# Side-chain swaps in an antibody Fv against a Snodgrassella Immunity protein 35 domain-containing protein

Target sequence: MIKFTEALKLARNHISKMNISCEIVHIERFSEGWYFCYQSRNYLDTGNFSDILAGNAPIIVDKDTGVVINTVSAYPIE

Starting heavy chain (HC) and light chain (LC): VH: EVQLVESGGVLVKPGGSLKLSCAASGFTFSKYEMSWVRQTPEKRLEWVATIEEDGSEKYYTDDVKGRFTVSRDNARNNLFLQMSHLRSEDTGIYYCSRIEEFDTIGFWGRGTTLTVSS VL: DIQMTQSPTSLSVSVGETVTITCRISENIQFNIAWYQQKEGKSPQLLVYAADKLADGVPSRFSGSGSGTQYSLKINSLQSEDFGNYYCQHSDDDSTTFGGGTKVEIK

In silico complex, binder last:
Amino acid sequence: MIKFTEALKLARNHISKMNISCEIVHIERFSEGWYFCYQSRNYLDTGNFSDILAGNAPIIVDKDTGVVINTVSAYPIE
Amino acid sequence: EVQLVESGGVLVKPGGSLKLSCAASGFTFSKYEMSWVRQTPEKRLEWVATIEEDGSEKYYTDDVKGRFTVSRDNARNNLFLQMSHLRSEDTGIYYCSRIEEFDTIGFWGRGTTLTVSS
Amino acid sequence: DIQMTQSPTSLSVSVGETVTITCRISENIQFNIAWYQQKEGKSPQLLVYAADKLADGVPSRFSGSGSGTQYSLKINSLQSEDFGNYYCQHSDDDSTTFGGGTKVEIK
């Protein structure tokens, strides 16, 4: 199994490729690995609601393979 | 119930050699990374070595590289630390440790005391 | 190499007081930190992992917080069984580092 620090680096690398600057804000362990929730840095720094990411899928890192999965479930915030 | 029981700590002269053992029970030993952590007389915690589940990768703090070797026997649920060229700064309580899913130590043994003194 | 500075080195406090222990790290470690408690004559025990998650069986008066390069362990309404040593810990790919420790003792 890969280490948590390795999974965290893989998730950060994936986030670094996004068009919007993001930070990890929440991390959970599940049976297949870890998932990493992230939010735009602009929203975190300013609180400006127009910068909030909504419906963004967490980044999943598989504990055995290190494969990174990010599936988007985009839903409007009402 | 997870149990980790260390043994082998004794008084040793500088330059000496010693092998520590840890008997593990209550979990599937081969599924977990294992670690040695020592506590100095000043109560500082110092990581010593980590070994991956299958023994394929081993990691050491710089201070012990070339002197210590961590190993495991997954058939017998044992973790080992072979030490050579012991120094007074190696004195301490040596804990067998199980690594959890966030690179944290969820279980610590009771410790075995090594004293390196003339 | 990662540098970790744990403060304070010691605290003298009374039961019922609130305690905060801080760990500063030379790099942004993005929540990859744990906290341990060691009571006199005992082995350390995990209190908090991933910066803010309580280990099983740990009382809710313990909490972890922080981000980036600074993280804290808080003990609300300290109990008599909470006296002892506390350590922060970070792991990288090939190394593990502990803070220098904080002794929490009765005033």

The target site combines a helix (Phe4 to Arg12), strand residues (Glu23 to Arg29, and Trp34), and Met1 and Lys3 at the N-terminus. CDR-H3 sits against Phe4, Arg29 and Trp34, while CDR-L1 and CDR-L3 follow the helix and neighboring strand.

All structures and binding outcomes here are computed predictions, not measurements. Binder residues carry HC or LC and are numbered sequentially along each chain; unprefixed residues are the target's. Each mutant is compared with the parent sequence, the best design so far.

## HC glutamate 101 to glycine, HC aspartate 103 to glutamate

With these CDR-H3 swaps, predicted affinity falls sharply relative to the parent sequence. HC Glu101 forms a salt bridge with Arg29, and HC Asp103 hydrogen-bonds to the backbone of Phe4 and Thr5. The mutant has no reliable pose, plausibly because glycine removes the bridge while glutamate overshoots the backbone.

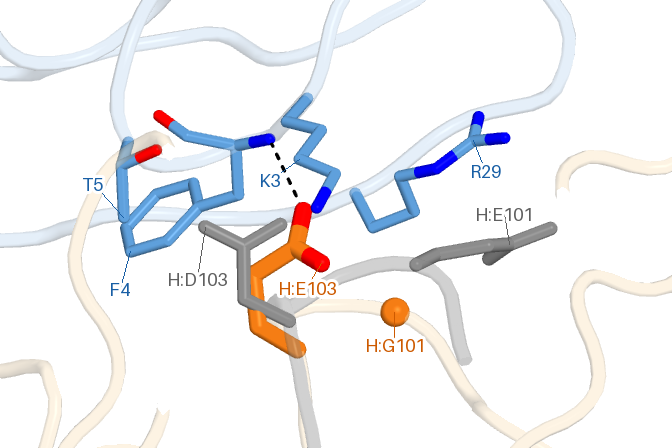
HC Glu101 to Gly and HC Asp103 to Glu near Lys3, Phe4, Thr5 and Arg29, with old side chains gray, new ones orange and target residues blue. Only one of the repeated predictions is pictured each time, with dashes for its possible hydrogen bonds; the description keeps to bonds found in a majority of the models.

## HC glutamate 53 to valine, LC asparagine 32 to threonine, LC aspartate 93 to tyrosine

This mutant behaves as a weaker binder in the prediction. In CDR-L3, LC Tyr93 trades a salt bridge with Lys9 for packing against Glu6, a possible cost. LC Thr32 in CDR-L1 still meets Phe4, and HC Val53 in CDR-H2 gives up only a faint touch on Met1.

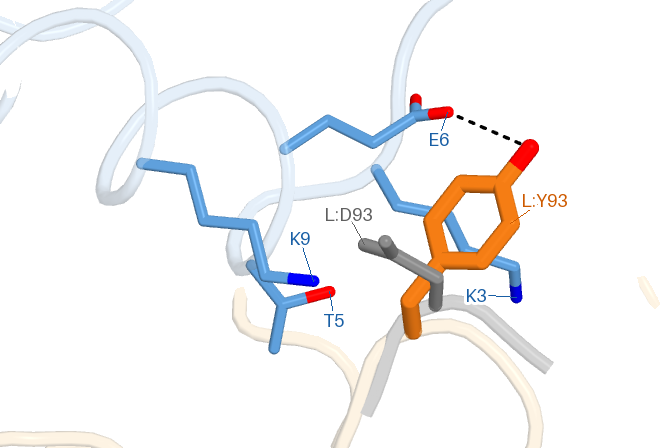
LC Asp93 to Tyr near Lys3, Thr5, Glu6 and Lys9.

## HC glutamate 101 to arginine, HC aspartate 103 to glutamate, LC aspartate 93 to tyrosine

If these swaps are made, binding is predicted to be much poorer. No dependable pose emerges. The acids that pair with Arg29 and Lys9 are both gone, and HC Arg101 may repel Arg29.

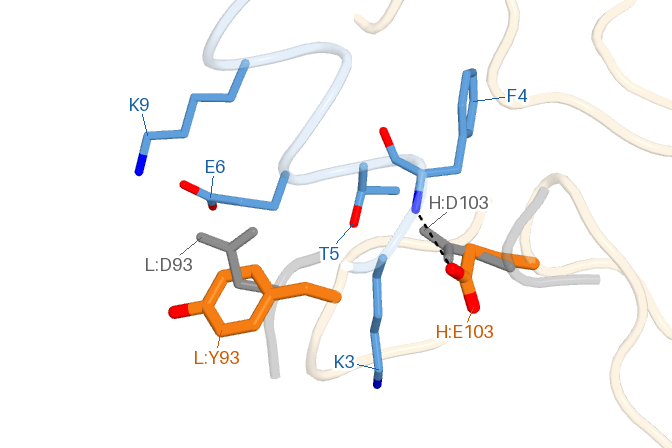
HC Asp103 to Glu and LC Asp93 to Tyr near Lys3, Phe4, Thr5, Glu6 and Lys9.

## LC phenylalanine 31 to leucine, LC aspartate 93 to isoleucine

If tested, this mutant is expected to come out ahead of the parent sequence. LC Leu31 in CDR-L1 covers the same hydrophobic patch as phenylalanine: Ile24, Val25 and Ile27. LC Ile93 loses the Lys9 salt bridge but lies against Thr5, Glu6 and Lys9, and LC Asn32 now reaches Leu8. Broader packing may outweigh the lost charge, especially as LC Asp92 still pairs with Lys9. Both swaps carry forward.

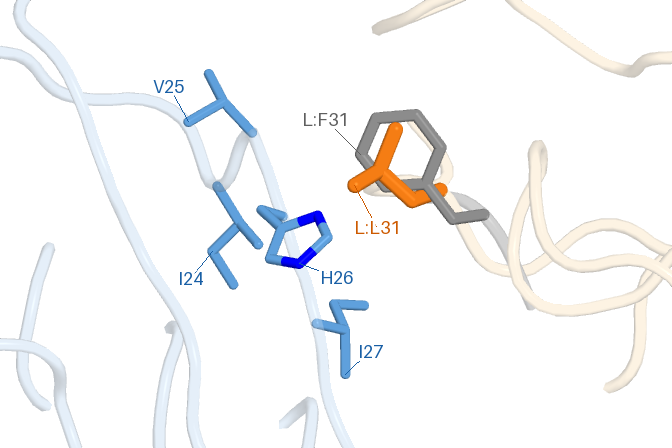
LC Phe31 to Leu near Ile24, Val25, His26 and Ile27.

## HC tyrosine 59 to leucine, LC isoleucine 93 to tyrosine

With these swaps, predicted affinity decreases. LC Tyr93 only grazes Thr5 where isoleucine covers three helix residues, suggesting that the ring fits poorly. The bridge from LC Asp92 to Lys9 and the hydrogen bond from HC Asp103 to Phe4 also disappear. HC Leu59 in CDR-H2 loses a marginal contact with Lys3.

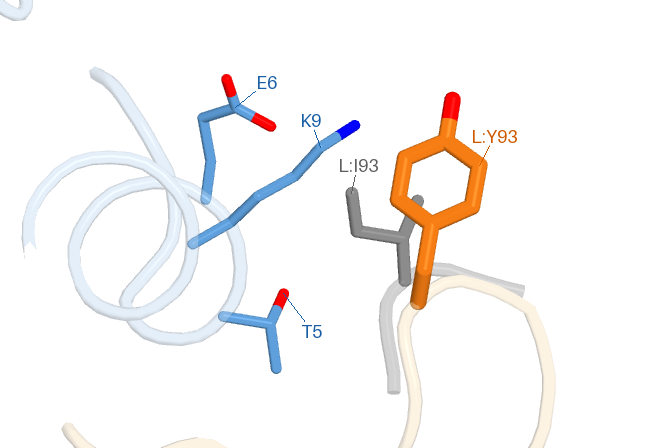
LC Ile93 to Tyr near Thr5, Glu6 and Lys9.

## HC glutamate 101 to aspartate, LC glutamine 30 to aspartate

This mutant is modelled as an improved binder. HC Asp101 keeps the Arg29 salt bridge on a shorter side chain. In CDR-L1, LC Asp30 still contacts Leu8, adds Ile24 and turns simple packing against Arg12 into a salt bridge. That new charge pair is a plausible reason, though neither swap is tried alone. Both join the parent sequence.

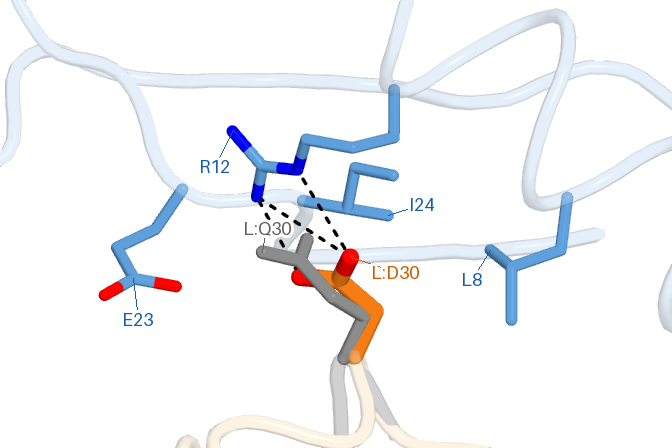
LC Gln30 to Asp near Leu8, Arg12, Glu23 and Ile24.

## HC lysine 58 to threonine, LC isoleucine 33 to leucine

If these swaps are made, predicted binding is comparable. Neither position, in CDR-H2 and CDR-L1 respectively, holds a steady contact with the target before or after. The parent sequence stays.

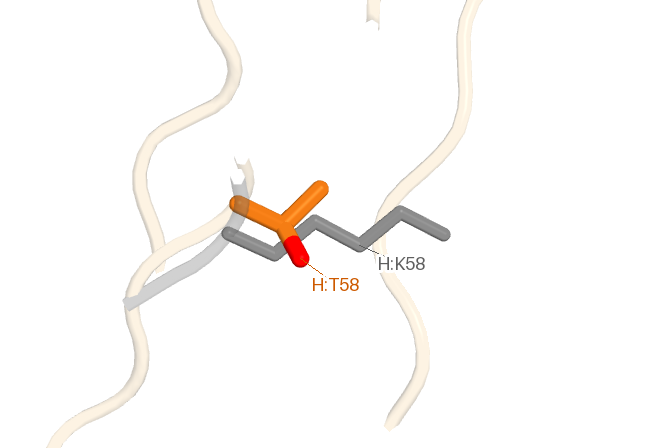
HC Lys58 to Thr, with no target residue close enough to draw.

## HC glutamate 57 to lysine, HC glutamate 100 to asparagine, LC isoleucine 33 to leucine

This mutant should rank ahead of the parent sequence in predicted binding. None of the three positions steadily touches the target, before or after, so contacts do not explain the gain. Removing acids from CDR-H2 and CDR-H3 might alter loop shape or overall charge balance. All three swaps carry forward.

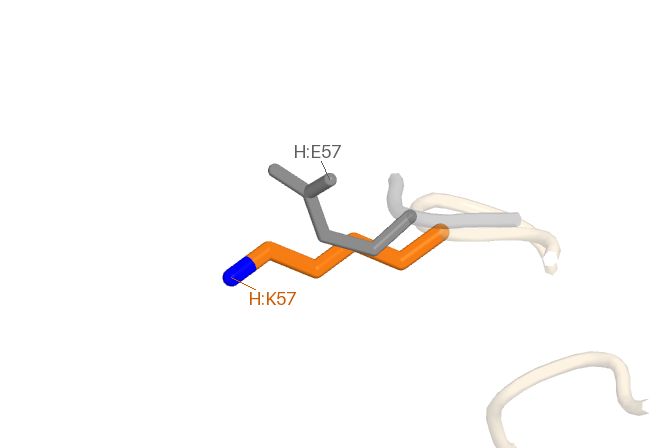
HC Glu57 to Lys, with no target residue close enough to draw.

## HC aspartate 101 to asparagine, LC asparagine 28 to aspartate, LC asparagine 32 to glycine

Here computed affinity drops steeply. HC Asn101 retains the backbone hydrogen bond to Trp34 and rests against Arg29, but cannot form the salt bridge. LC Gly32 merely brushes Leu8, whereas asparagine packs against Phe4 and Leu8 and hydrogen-bonds to Thr5. Either loss could matter. LC Asp28 in CDR-L1 sheds only faint contacts with Arg12 and Glu23.

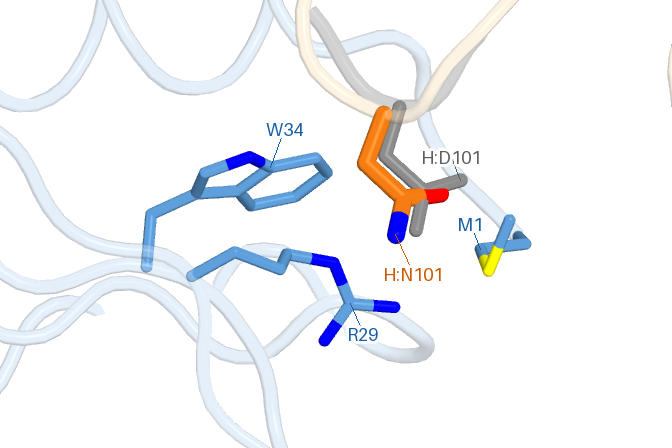
HC Asp101 to Asn near Met1, Arg29 and Trp34.

## HC aspartate 101 to arginine, LC isoleucine 29 to phenylalanine

This mutant behaves as a badly compromised binder in the prediction. HC Arg101 puts a positive charge beside Arg29, losing both the salt bridge and the Trp34 hydrogen bond. Repulsion is the likely cost, although LC Phe29 in CDR-L1, marginal to the interface like isoleucine, could also disturb its loop.

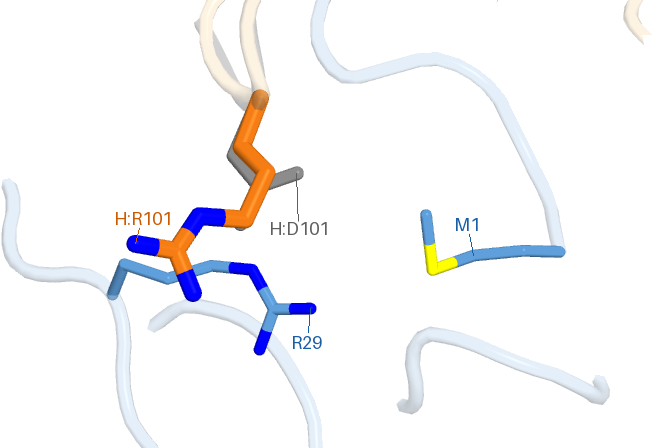
HC Asp101 to Arg near Met1 and Arg29.

## HC phenylalanine 102 to leucine, LC asparagine 32 to leucine

If these swaps are made, binding is expected to be far poorer. HC Phe102 in CDR-H3 nestles among Phe4, Arg29 and Trp34; leucine keeps Phe4 and finds Ile27 but leaves the other two. Neighboring HC Asp101 loses its Arg29 packing and Trp34 hydrogen bond, suggesting that the ring helps seat the loop. LC Leu32 preserves packing but cannot hydrogen-bond to Thr5.

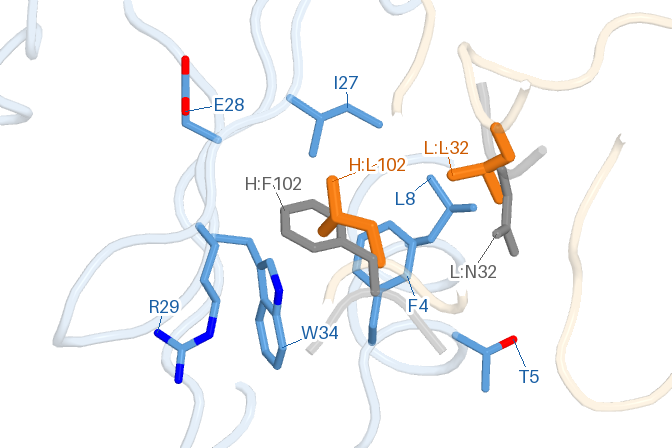
HC Phe102 to Leu and LC Asn32 to Leu near Phe4, Thr5, Leu8, Ile27, Arg29 and Trp34.

## LC aspartate 30 to glycine, LC leucine 31 to phenylalanine, LC isoleucine 93 to aspartate

If tested, this mutant is predicted to finish far behind the parent sequence. LC Gly30 gives up the Arg12 salt bridge and firm contact with Leu8 and Ile24. The other swaps restore starting residues: LC Phe31 adds His26 to its patch, and LC Asp93 bridges to Lys9 while LC Asp92 stops doing so. New hydrogen bonds from LC Asn28 to Arg12 and Glu23 apparently do not compensate.

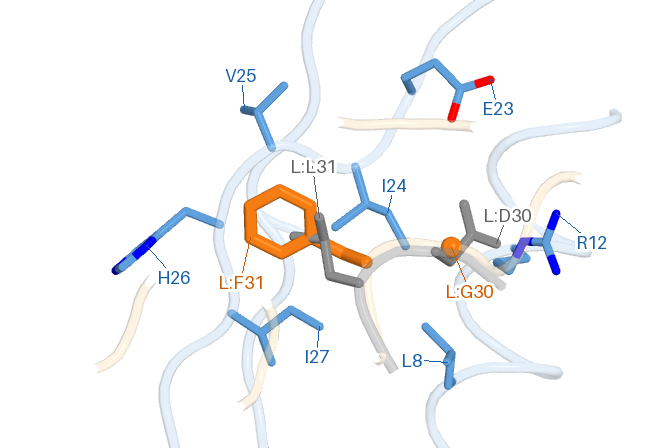
LC Leu31 to Phe and LC Asp30 to Gly near Leu8, Arg12 and Glu23 through Ile27.

## HC aspartate 101 to phenylalanine, HC phenylalanine 102 to tyrosine, LC asparagine 32 to aspartate

With these swaps, modelled affinity is much lower. HC Phe101 reaches Met1 but forfeits the Arg29 salt bridge. HC Tyr102 gains a hydrogen bond to the Arg29 backbone and loses Trp34, while LC Asp32 drops the Thr5 hydrogen bond. Any of these losses may contribute.

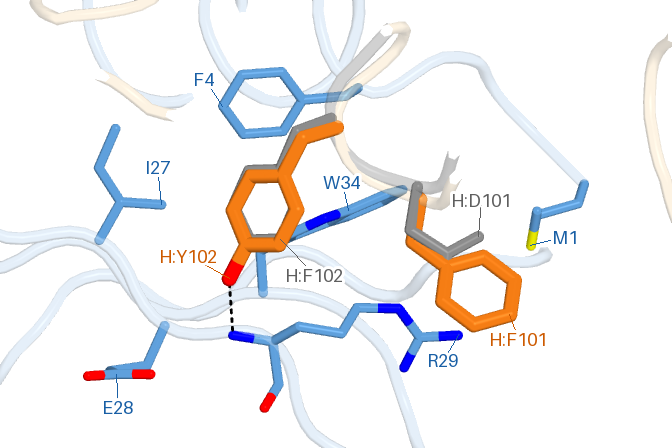
HC Phe102 to Tyr and HC Asp101 to Phe near Met1, Phe4, Ile27, Arg29 and Trp34.

## HC phenylalanine 102 to valine, LC asparagine 32 to threonine

This mutant is computed to be a far weaker binder. It has no trustworthy pose. Both original residues lie against Phe4, and the shorter, branched replacements probably leave that surface poorly covered.

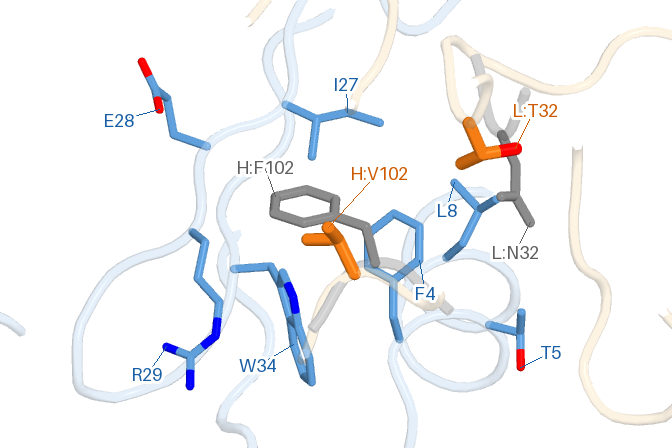
HC Phe102 to Val and LC Asn32 to Thr near Phe4, Thr5, Leu8, Arg29 and Trp34.

## HC aspartate 101 to glutamine, LC aspartate 30 to glutamate, LC isoleucine 93 to leucine

If these swaps are made, predicted binding is poorer. LC Glu30 keeps the Arg12 salt bridge but loses Ile24, and LC Leu93 preserves all three helix contacts. Neutral HC Gln101 still touches Arg29 without forming a salt bridge, which seems the likeliest cost.

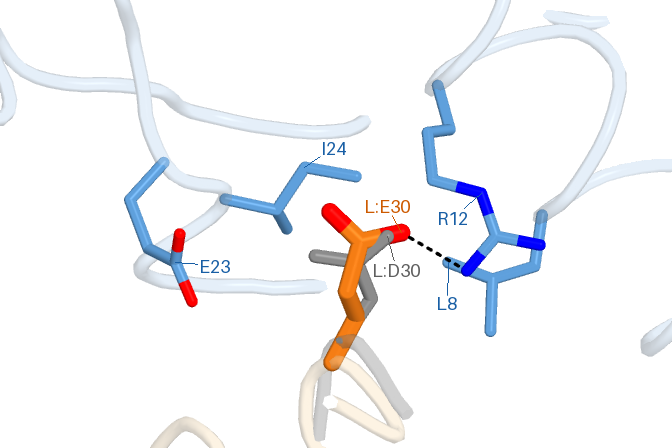
LC Asp30 to Glu near Leu8, Arg12, Glu23 and Ile24.

## The resulting design

The best design carries HC Lys57, Asn100 and Asp101 with LC Asp30, Leu31, Leu33 and Ile93. Its predicted binding is far better than the starting design's, and its interface is modelled with confidence.

Final sequence: VH: EVQLVESGGVLVKPGGSLKLSCAASGFTFSKYEMSWVRQTPEKRLEWVATIEEDGSKKYYTDDVKGRFTVSRDNARNNLFLQMSHLRSEDTGIYYCSRINDFDTIGFWGRGTTLTVSS VL: DIQMTQSPTSLSVSVGETVTITCRISENIDLNLAWYQQKEGKSPQLLVYAADKLADGVPSRFSGSGSGTQYSLKINSLQSEDFGNYYCQHSDIDSTTFGGGTKVEIK

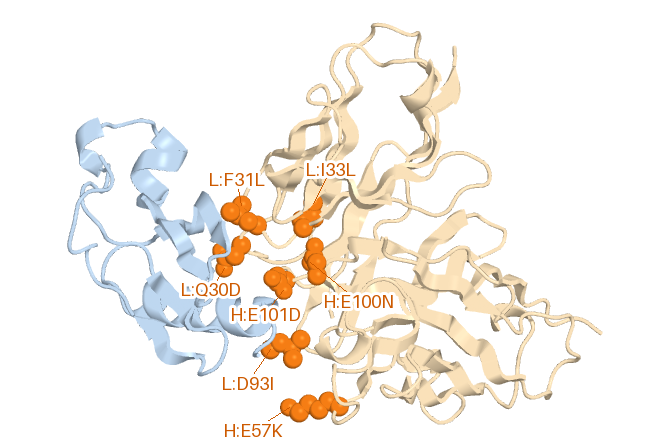
The final complex, with the target pale blue, the binder pale orange and side chains that differ from the start as orange spheres.

## What this target wants

Every mutant combines swaps, so single-position preferences are inferences. In CDR-H3, the predictions favor an acid at HC 101 for Arg29, phenylalanine at HC 102 for Phe4, Arg29 and Trp34, and aspartate at HC 103 for the backbone of Phe4 and Thr5.

On the light chain, they favor aspartate at LC 30 for Arg12, despite nearby Glu23, and asparagine at LC 32 to pack against the helix and hydrogen-bond to Thr5. Aliphatic side chains suit LC 31, on the hydrophobic strand patch, and LC 93, along the helix. Salt bridges from HC Glu33 to Lys3, LC Lys53 to Glu28 and LC Asp92 to Lys9 complete the interface, though these positions are never varied.

The predictions argue against neutral or positive residues at HC 101, replacing HC Phe102, lengthening HC Asp103, glycine at LC 30 or LC 32, and tyrosine at LC 93.